Molecular recognition of LprC by a minibinder

The site considered here on LprC, a lipoprotein from Mycobacterium, poses a problem of mixed chemistry. Its strands and an adjoining helix present aliphatic and aromatic side chains beside charged and polar ones. A partner has to cover the nonpolar surface without stripping water from polar groups that it cannot pair with.

Target sequence: MTTDILAKTVGADPLDIQSTFVGAICRWQAANPAGLIDITRFWFEQGSLANERKVAEGLKYQIESRSIAGVQSIVMRPNDPNGSCGVASDAAGVVGWWVNPQAPGIDACAQAIKLMELTLSTNS

Starting binder, 65 residues: DEYIERVTILDALKLSENIYSFILRVEYKDKDTGERSTVVYLADFREVDGKLTVIMLIPLGSLSN

The two are predicted to dock like this:
């Protein structure tokens, strides 16, 4: 995932994106006219979609099953005021995207799903 | 019944004036079986007068066994 593609997906200027890499976790902070968006990708080859679902259920998140680019996936909503949304997919362990807007008005699930579609399609 | 055995801060940043965000590795141990598990979280905290209160805890992956 390049900075240019990420910026286009979330409606941000690529020059206004900060990025950080911590092991299997990548983070971006993207400035958007609606506010800052905190974006996280994780990939754990020894993780699983089942374990991700189990933890999200324990946190009492709203969970929806979905197929994304032909891959078994879940959509997770913590129902915070800003509408944060995460997606996890059963691909080489578990791959996930979280979009955490810092202000309301962003369709974070649409952005997270699009990021996952690009990730899974690019690696095919 | 599980309890937290260890918390490791893997990353920390300030998202806004009053919001701090962390990547945490949390290691749990089952009190009855001794079985361990690990969850990596994104954890957001609101700071008010030097006190941090958790406002969001997001799983970024988990390992069992």
């Amino acid at each position: 995932m390049t900075t240019d593609i990420l910026a286009k997906t979330v409606g941000a200027d690529p020059l206004d994106i900060q990025s950080t890499f911590v092991g299997a976790i990548c983070r971006w902070q993207a400035a958007n006219p609606a506010g800052l968006i905190d974006i996280t990708r994780f990939w754990f080859e020894q993780g699983s979609l089942a374990n991700e679902r189990k933890v999200a259920e324990g946190l009492k998140y709203q969970i929806e099953s979905r197929s994304i680019a032909g891959v078994q996936s879940i959509v997770m909503r913590p129902n915070d005021p800003n509408g944060s949304c995460g997606v996890a997919s059963d691909a080489a362990g578990v791959v996930g995207w979280w979009v955490n807007p810092q202000a309301p008005g962003i369709d974070a699930c649409a952005q997270a799903i699009k990021l996952m579609e690009l990730t899974l399609s690019t690696n095919s | 019944d599980e309890y937290i055995e260890r918390v490791t801060i893997l990353d920390a940043l300030k998202l806004s004036e009053n919001i701090y965000s962390f990547i945490l590795r949390v290691e749990y141990k089952d009190k009855d079986t001794g079985e361990r598990s690990t969850v990596v979280y994104l954890a957001d905290f609101r700071e008010v007068d030097g006190k941090l209160t958790v406002i969001m805890l997001i799983p970024l992956g988990s390992l069992s066994n």

Every structure and every effect on binding described here is a computed estimate, presumably reasonable but never measured.

In the starting model, the binder's fourth strand lays I58 against target W98, P59 against target V55 and L59, and L60 against target I25, T40 and F42. Its backbone hydrogen-bonds to target E52, Y61 and W98. From the first and second strands, D11, L13, S21 and I23 gather around target R27. Residues belong to the binder unless marked as the target's. Each mutant is made from the current lead, initially the starting design, and compared with it.

1. The L42->Q, L57->R mutant is predicted to bind the target about as well as the starting design. On the third strand, L42 only grazes the target, whereas glutamine hydrogen-bonds to target R27, D38 and T40. However, D11 loses its salt bridge with target R27, so one polar interaction may simply be traded for others. R57 keeps the backbone hydrogen bond to target Y61. Neither replacement is retained.

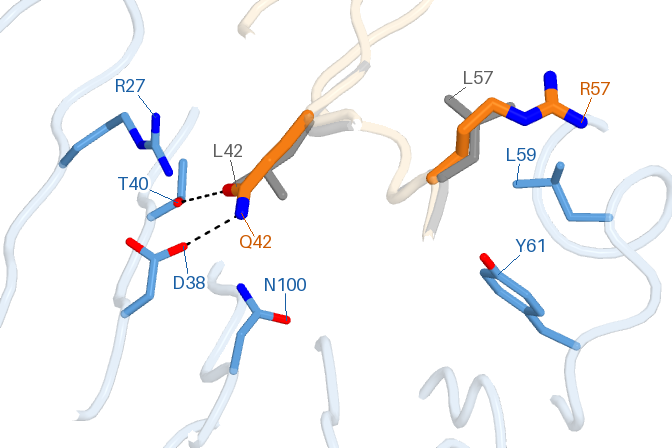
L42->Q and L57->R near target R27, D38, T40 and Y61, with old side chains gray, new ones orange and target residues blue. In every panel, a dashed line is a polar contact in that particular model; a bond that most other predictions lack is treated as absent in the text.

2. D11->F with T53->K and I58->V is likely a large setback for predicted binding. No reliable pose emerges, so only the old contacts offer clues. Phenylalanine cannot reproduce the salt bridge from D11 to target R27, a plausible cost. Valine shortens the side chain lying against target W98, while T53 has no lasting contact to lose. The current lead stands.

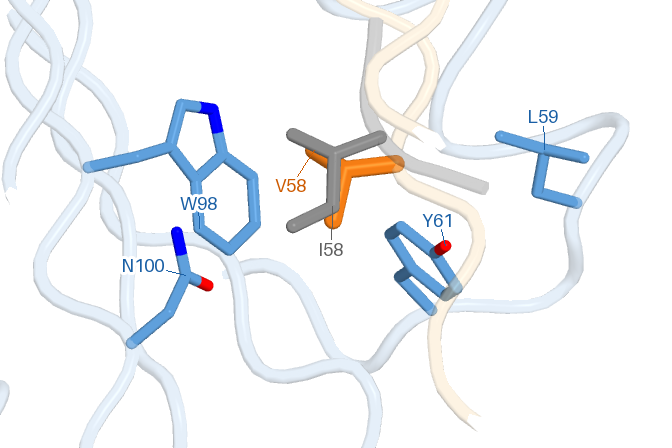
I58->V near target L59, Y61, W98 and N100, with the mutant superimposed on the earlier pose.

3. Mutant I19->V, L57->A, L60->K, assessed against the target, shows a predicted loss in affinity. Lysine keeps leucine's contact with target I25 but not with target T40 or F42, suggesting that a charge suits this largely nonpolar patch poorly. The backbone bond from position 57 to target Y61 disappears, and V19 stays marginal. The binder shifts: D44 takes over from D11 in pairing with target R27, and S16 bonds to target Q102, but D11 and L13 lose their packing. The mutant is set aside.

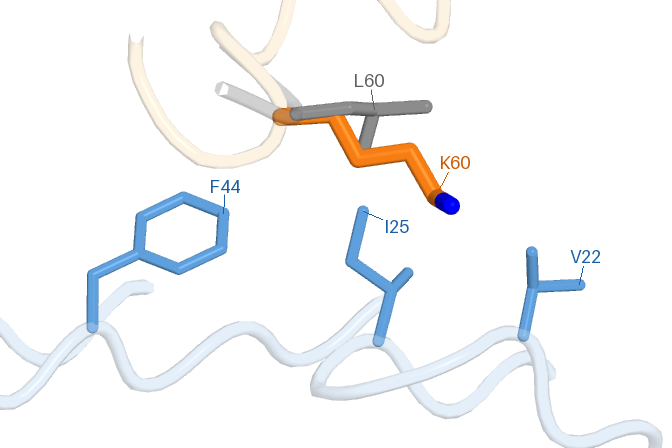
L60->K near target V22, I25 and F44, with the old binder superimposed on the new pose.

4. In the Y41->H, I58->P mutant, the modelled bond with the target is weaker than in the current lead. Y41 only brushes target V55 and L59, while I58 rests on target W98; their replacements cannot be placed with confidence. Proline lacks an amide hydrogen and may distort the fourth strand, although histidine could also contribute. Neither is kept.

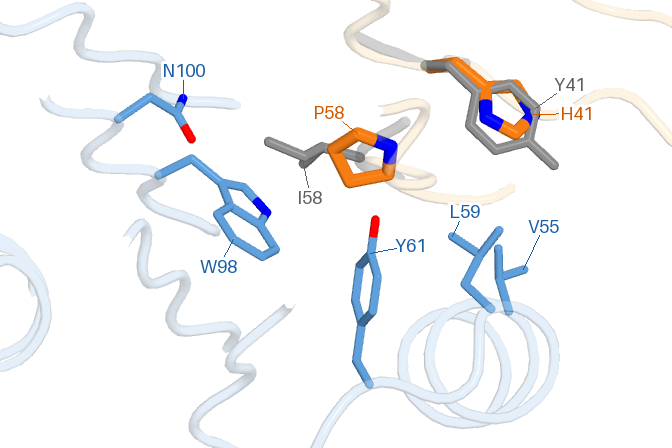
I58->P and Y41->H near target V55, L59 and W98, overlaid on the earlier pose.

5. The L13->R, S21->F, L60->V mutant is predicted to bind the target far worse. It has no dependable pose and is dropped. Arginine puts a positive charge where L13 lies against target R27, and phenylalanine removes the hydroxyl that bonds to that same residue. Valine also reshapes the contact with target I25, T40 and F42. Disturbance around the target's arginine is a reasonable explanation, but it is not isolated.

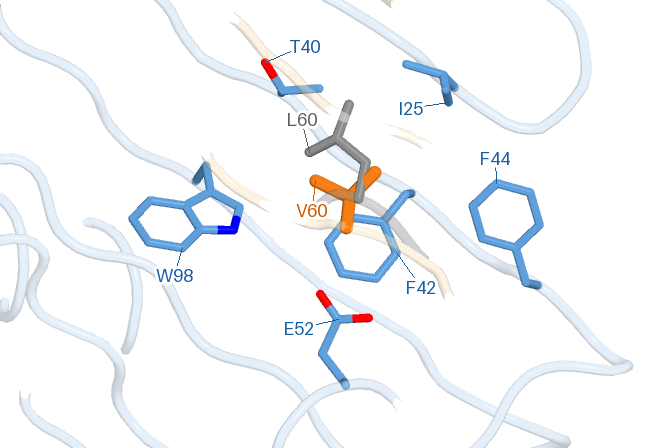
L60->V near target I25, T40 and F42, overlaid on the earlier pose.

6. L13->V with G61->K is likely a setback, according to the prediction. The binder adopts a different pose in which neither new residue holds a contact, giving up the packing of L13 on target R27 and the backbone bond from G61 to target E52. Glycine may permit a close approach that lysine obstructs. The current lead is unchanged.

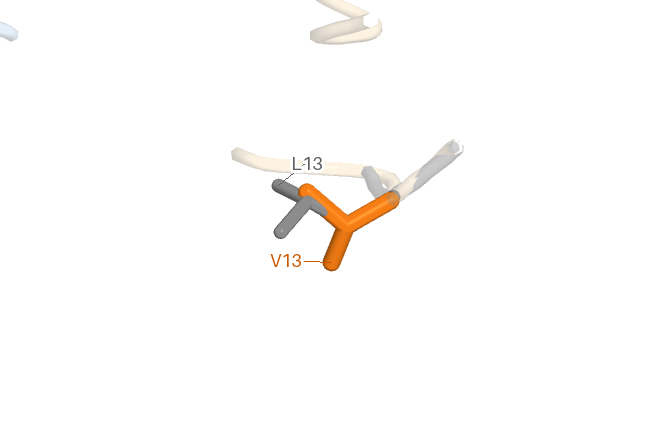
L13->V with the old binder superimposed on the new pose, where no target residue is near enough to draw.

7. Mutant V40->F, M56->L, S64->K shows a computed gain in affinity. On the third strand, F40 keeps valine's contact with target F44 and also reaches target I25, as suits a broad nonpolar ring. L56 lies against target P78 and D80, where methionine meets target D80 and S84. Nearby, I58 gains packing on target Y61 and P78, and S62 a backbone bond to target E52. These gains presumably outweigh any repulsion between K64 and target K54. This mutant becomes the current lead.

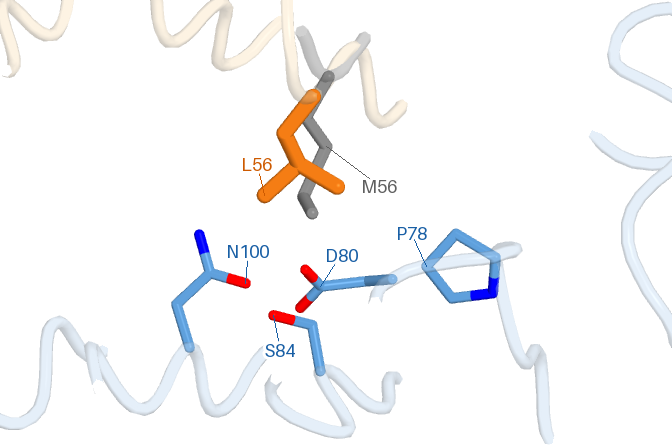
M56->L beside target P78, D80, S84 and N100.

8. In the L42->P, L60->M mutant, the predicted bond with the target is far weaker than in the current lead. No trustworthy pose is found. L42 makes little contact, so proline there may act by disrupting the third strand. Methionine meanwhile replaces a leucine seated among target I25, T40, F42 and W98, and the effects cannot be separated. Both are discarded.

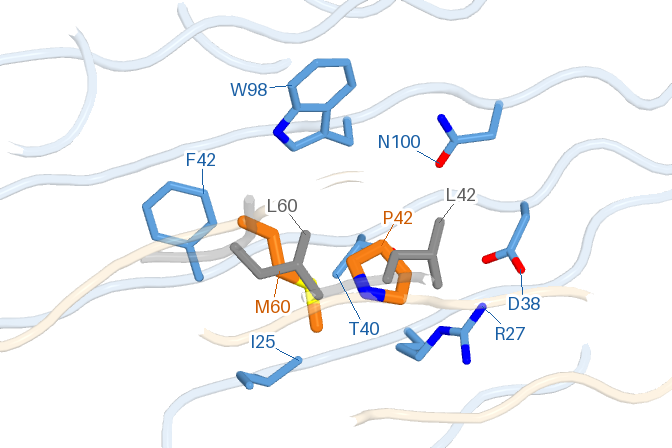
L60->M and L42->P near target I25, R27, T40, F42 and W98.

9. The L10->V, L15->T mutant is expected to bind the target worse. Both replacements are on the first strand, where V10 still touches target V22. T15 gives up leucine's packing on target L36 and D38 for a hydrogen bond to target Q102. That bond, even with a new contact between L56 and target N100, may not repay the lost packing. Both leucines stay.

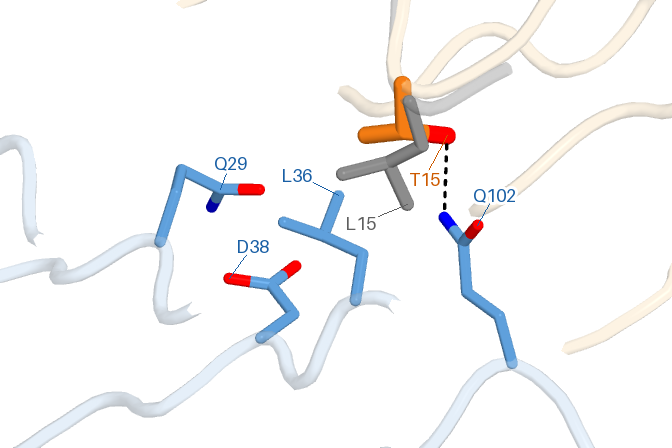
L15->T beside target Q29, L36, D38 and Q102.

10. D11->I with S21->E and L56->D is likely a severe setback for modelled binding. The pose is unresolved, but the chemistry suggests causes. Isoleucine removes the salt bridge to target R27, and glutamate may be too long to copy serine's hydrogen bond to it. Aspartate at 56 would bring a negative charge up to target D80. None is carried forward.

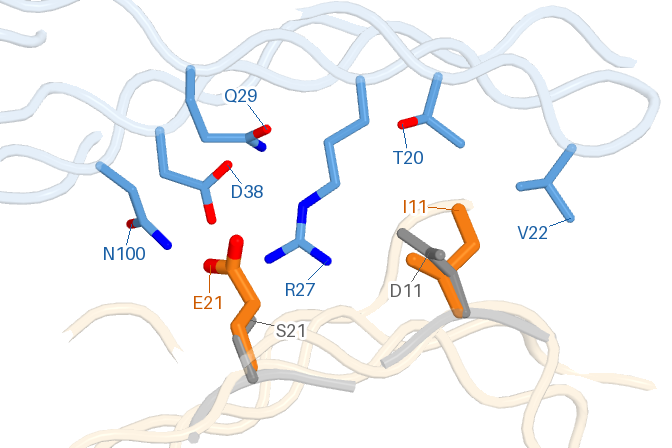
D11->I and S21->E near target V22, R27 and D38, overlaid on the earlier pose.

11. Mutant F40->S, L56->Y, I58->W shows a large predicted loss in affinity. Serine removes the ring that covers target I25 and F44, while bulky aromatics replace the aliphatic side chains fitted against target Y61, P78, D80 and W98. A gap in one place and crowding in another are plausible, though there is no reliable pose to confirm either. The current lead remains.

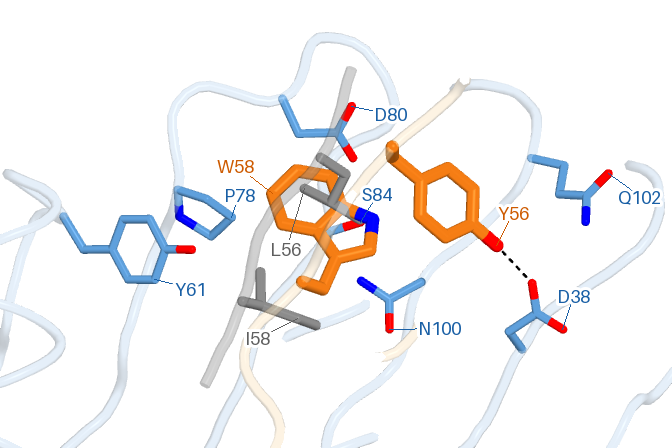
I58->W and L56->Y near target Y61, P78, D80 and N100.

12. In the L57->A, K64->S mutant, the computed bond with the target is weaker than in the current lead. A57 preserves the backbone bond to target Y61, and serine removes the like charge near target K54, so the direct contacts do not explain the result. The losses lie elsewhere: L56 leaves target D80, I58 leaves target P78, and S62 loses its backbone bond to target E52. L57 and K64 are kept.

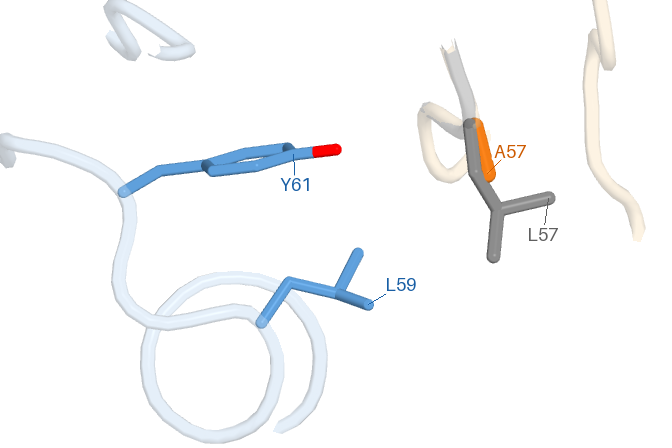
L57->A beside target L59 and Y61.

13. The L13->F, L42->I, L57->I mutant is predicted to bind the target worse. Position 13 moves from target R27 to target Q29, while I42 gains packing on target R27 and T40, and I57 on target L59. Yet I58 withdraws from target Y61 and P78, and L60 from target W98. The local gains seem to come at the expense of the fourth strand's fit, and the mutant is dropped.

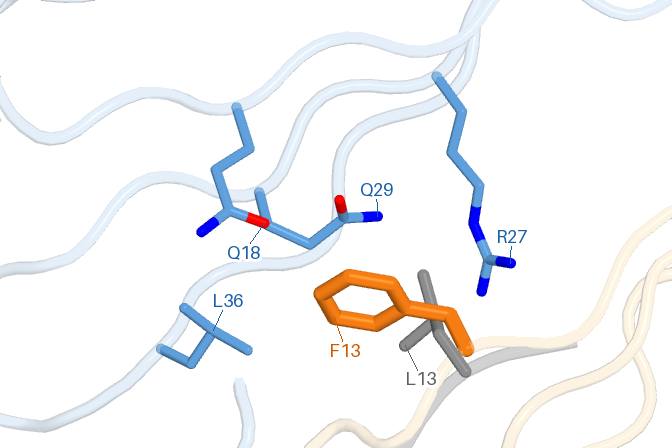
L13->F near target Q18, R27, Q29 and L36.

14. L13->V with L56->M is likely a setback for predicted affinity. Valine still meets target R27 and adds target Q29, and L15 gains target Q102. Methionine, however, loses target P78, and I58 loses target Y61 and P78. This reverses contacts gained in mutant 7 and suggests that leucine at 56 helps seat this stretch of strand. Neither replacement is adopted.

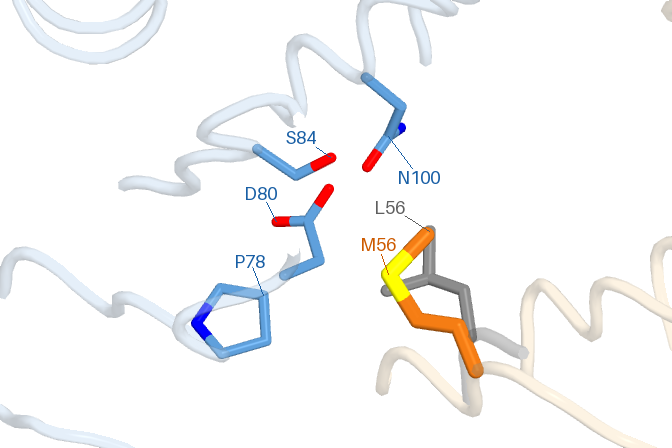
L56->M beside target P78, D80, S84 and N100.

15. Mutant D1->S, I58->V shows a predicted gain in affinity. The smaller valine retains contact with target Y61, P78 and W98, and L56 now reaches target N100. Position 1, in a loop, has no stable contact before or after, so the contacts explain the gain only in part. Since I58->V is tolerated here, the loss in mutant 2 more probably comes from its companions. Both replacements enter the current lead.

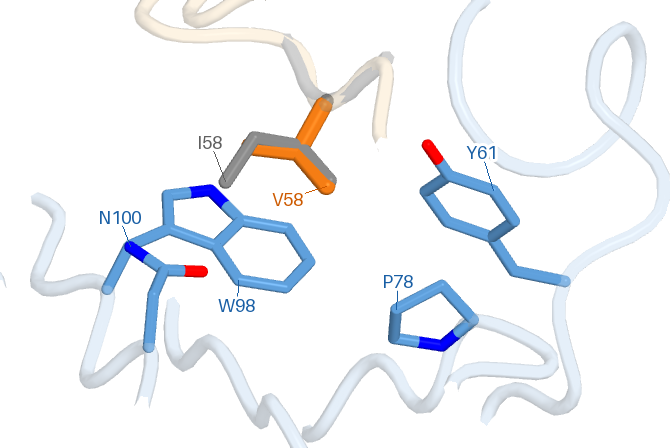
I58->V beside target Y61, P78, W98 and N100.

16. In the L10->I, L60->F mutant, the modelled bond with the target is far weaker than in the current lead. The binder cannot be placed reliably. Isoleucine changes only the branching of the side chain on target V22, whereas phenylalanine may overfill the space among target I25, T40, F42 and W98. Crowding is the likelier cause, though untested alone. The mutant is discarded.

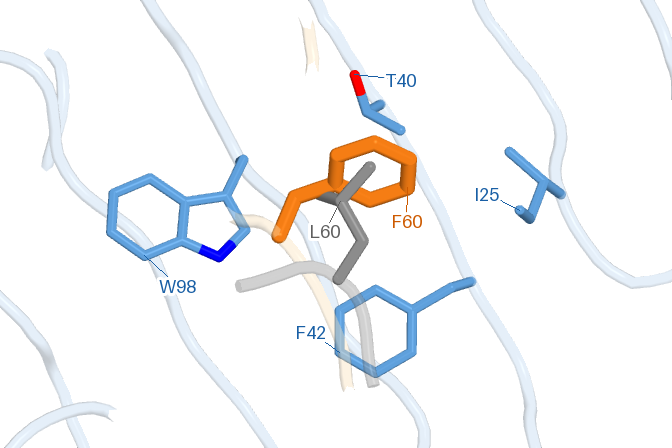
L60->F among target I25, T40, F42 and W98.

17. The V58->M, L60->A, L63->K mutant is predicted to bind the target better. M58 stays on target W98 and trades target Y61 and P78 for target N100, which L56 releases. A60 packs only against target F42, and K63 gives up leucine's packing on target F44 and Q46. Across the interface, however, L13 gains target Q29, L15 target Q102, and I23 target V22. A smaller residue at 60 may let the sheet settle differently, but no single replacement can be credited. All three join the current lead.

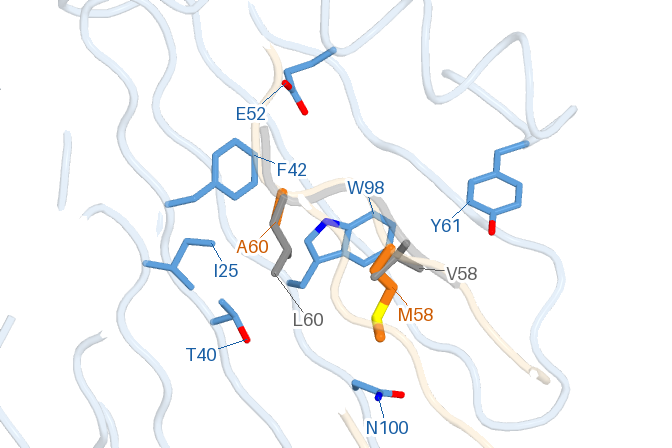
L60->A and V58->M near target I25, F42, Y61, W98 and N100.

18. L10->F with L13->F and P59->I is likely a major setback for computed binding. No credible pose results. P59 nestles against target V55, L59 and W98 and makes a backbone bond to the last, an arrangement that may depend on its rigid ring. The phenylalanines also add bulk where leucines meet target V22, R27 and Q29. The current lead is retained.

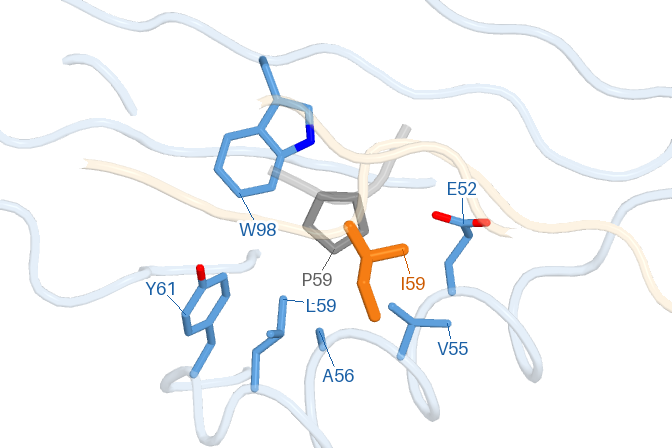
P59->I near target V55, L59 and W98, overlaid on the earlier pose.

19. Mutant S21->Q, A60->P shows a large predicted loss in affinity. With the pose uncertain, the causes can only be inferred. Glutamine may overshoot the hydrogen bond that serine makes to target R27. Proline, replacing the alanine on target F42, would constrain a backbone that bonds to target W98 and E52 on either side. Neither is kept.

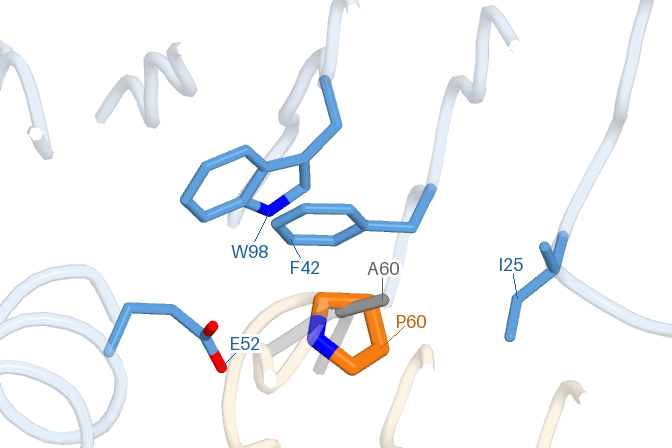
A60->P near target I25, F42, E52 and W98, overlaid on the earlier pose.

The best design overall is mutant 17, which has a confidently modelled interface and is predicted to bind far better than the start. It carries D1->S, V40->F, M56->L, I58->M, L60->A, L63->K and S64->K.

Final sequence: SEYIERVTILDALKLSENIYSFILRVEYKDKDTGERSTVFYLADFREVDGKLTVILLMPAGSKKN

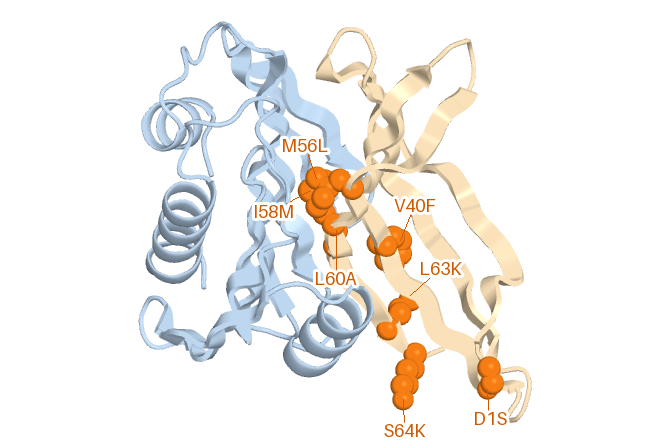
The final complex, with the target pale blue, the binder pale orange and side chains that differ from the start as orange spheres.

The predictions favor a binder whose fourth strand fits closely, with backbone hydrogen bonds to target E52, Y61 and W98. Along it they favor leucine at 56 against target P78 and D80, leucine at 57, a moderate nonpolar side chain such as valine or methionine at 58 on target W98, proline at 59 against the target's helix, and glycine at 61. Position 60, over target F42, accommodates leucine or alanine. Mutants carrying lysine, valine, methionine, phenylalanine or proline there all fare worse, so size alone is no guide.

On the other strands, the favored pattern is an aromatic ring at 40 over target I25 and F44, aliphatic side chains at 10, 13, 15 and 23, and the short polar pair D11 and S21 serving target R27. The predictions argue against new prolines in the strands, aromatic bulk at 10, 13, 56 or 58, an acid facing target D80, and exchanging established packing for a hydrogen bond. Because every mutant combines replacements, each of these preferences remains an inference.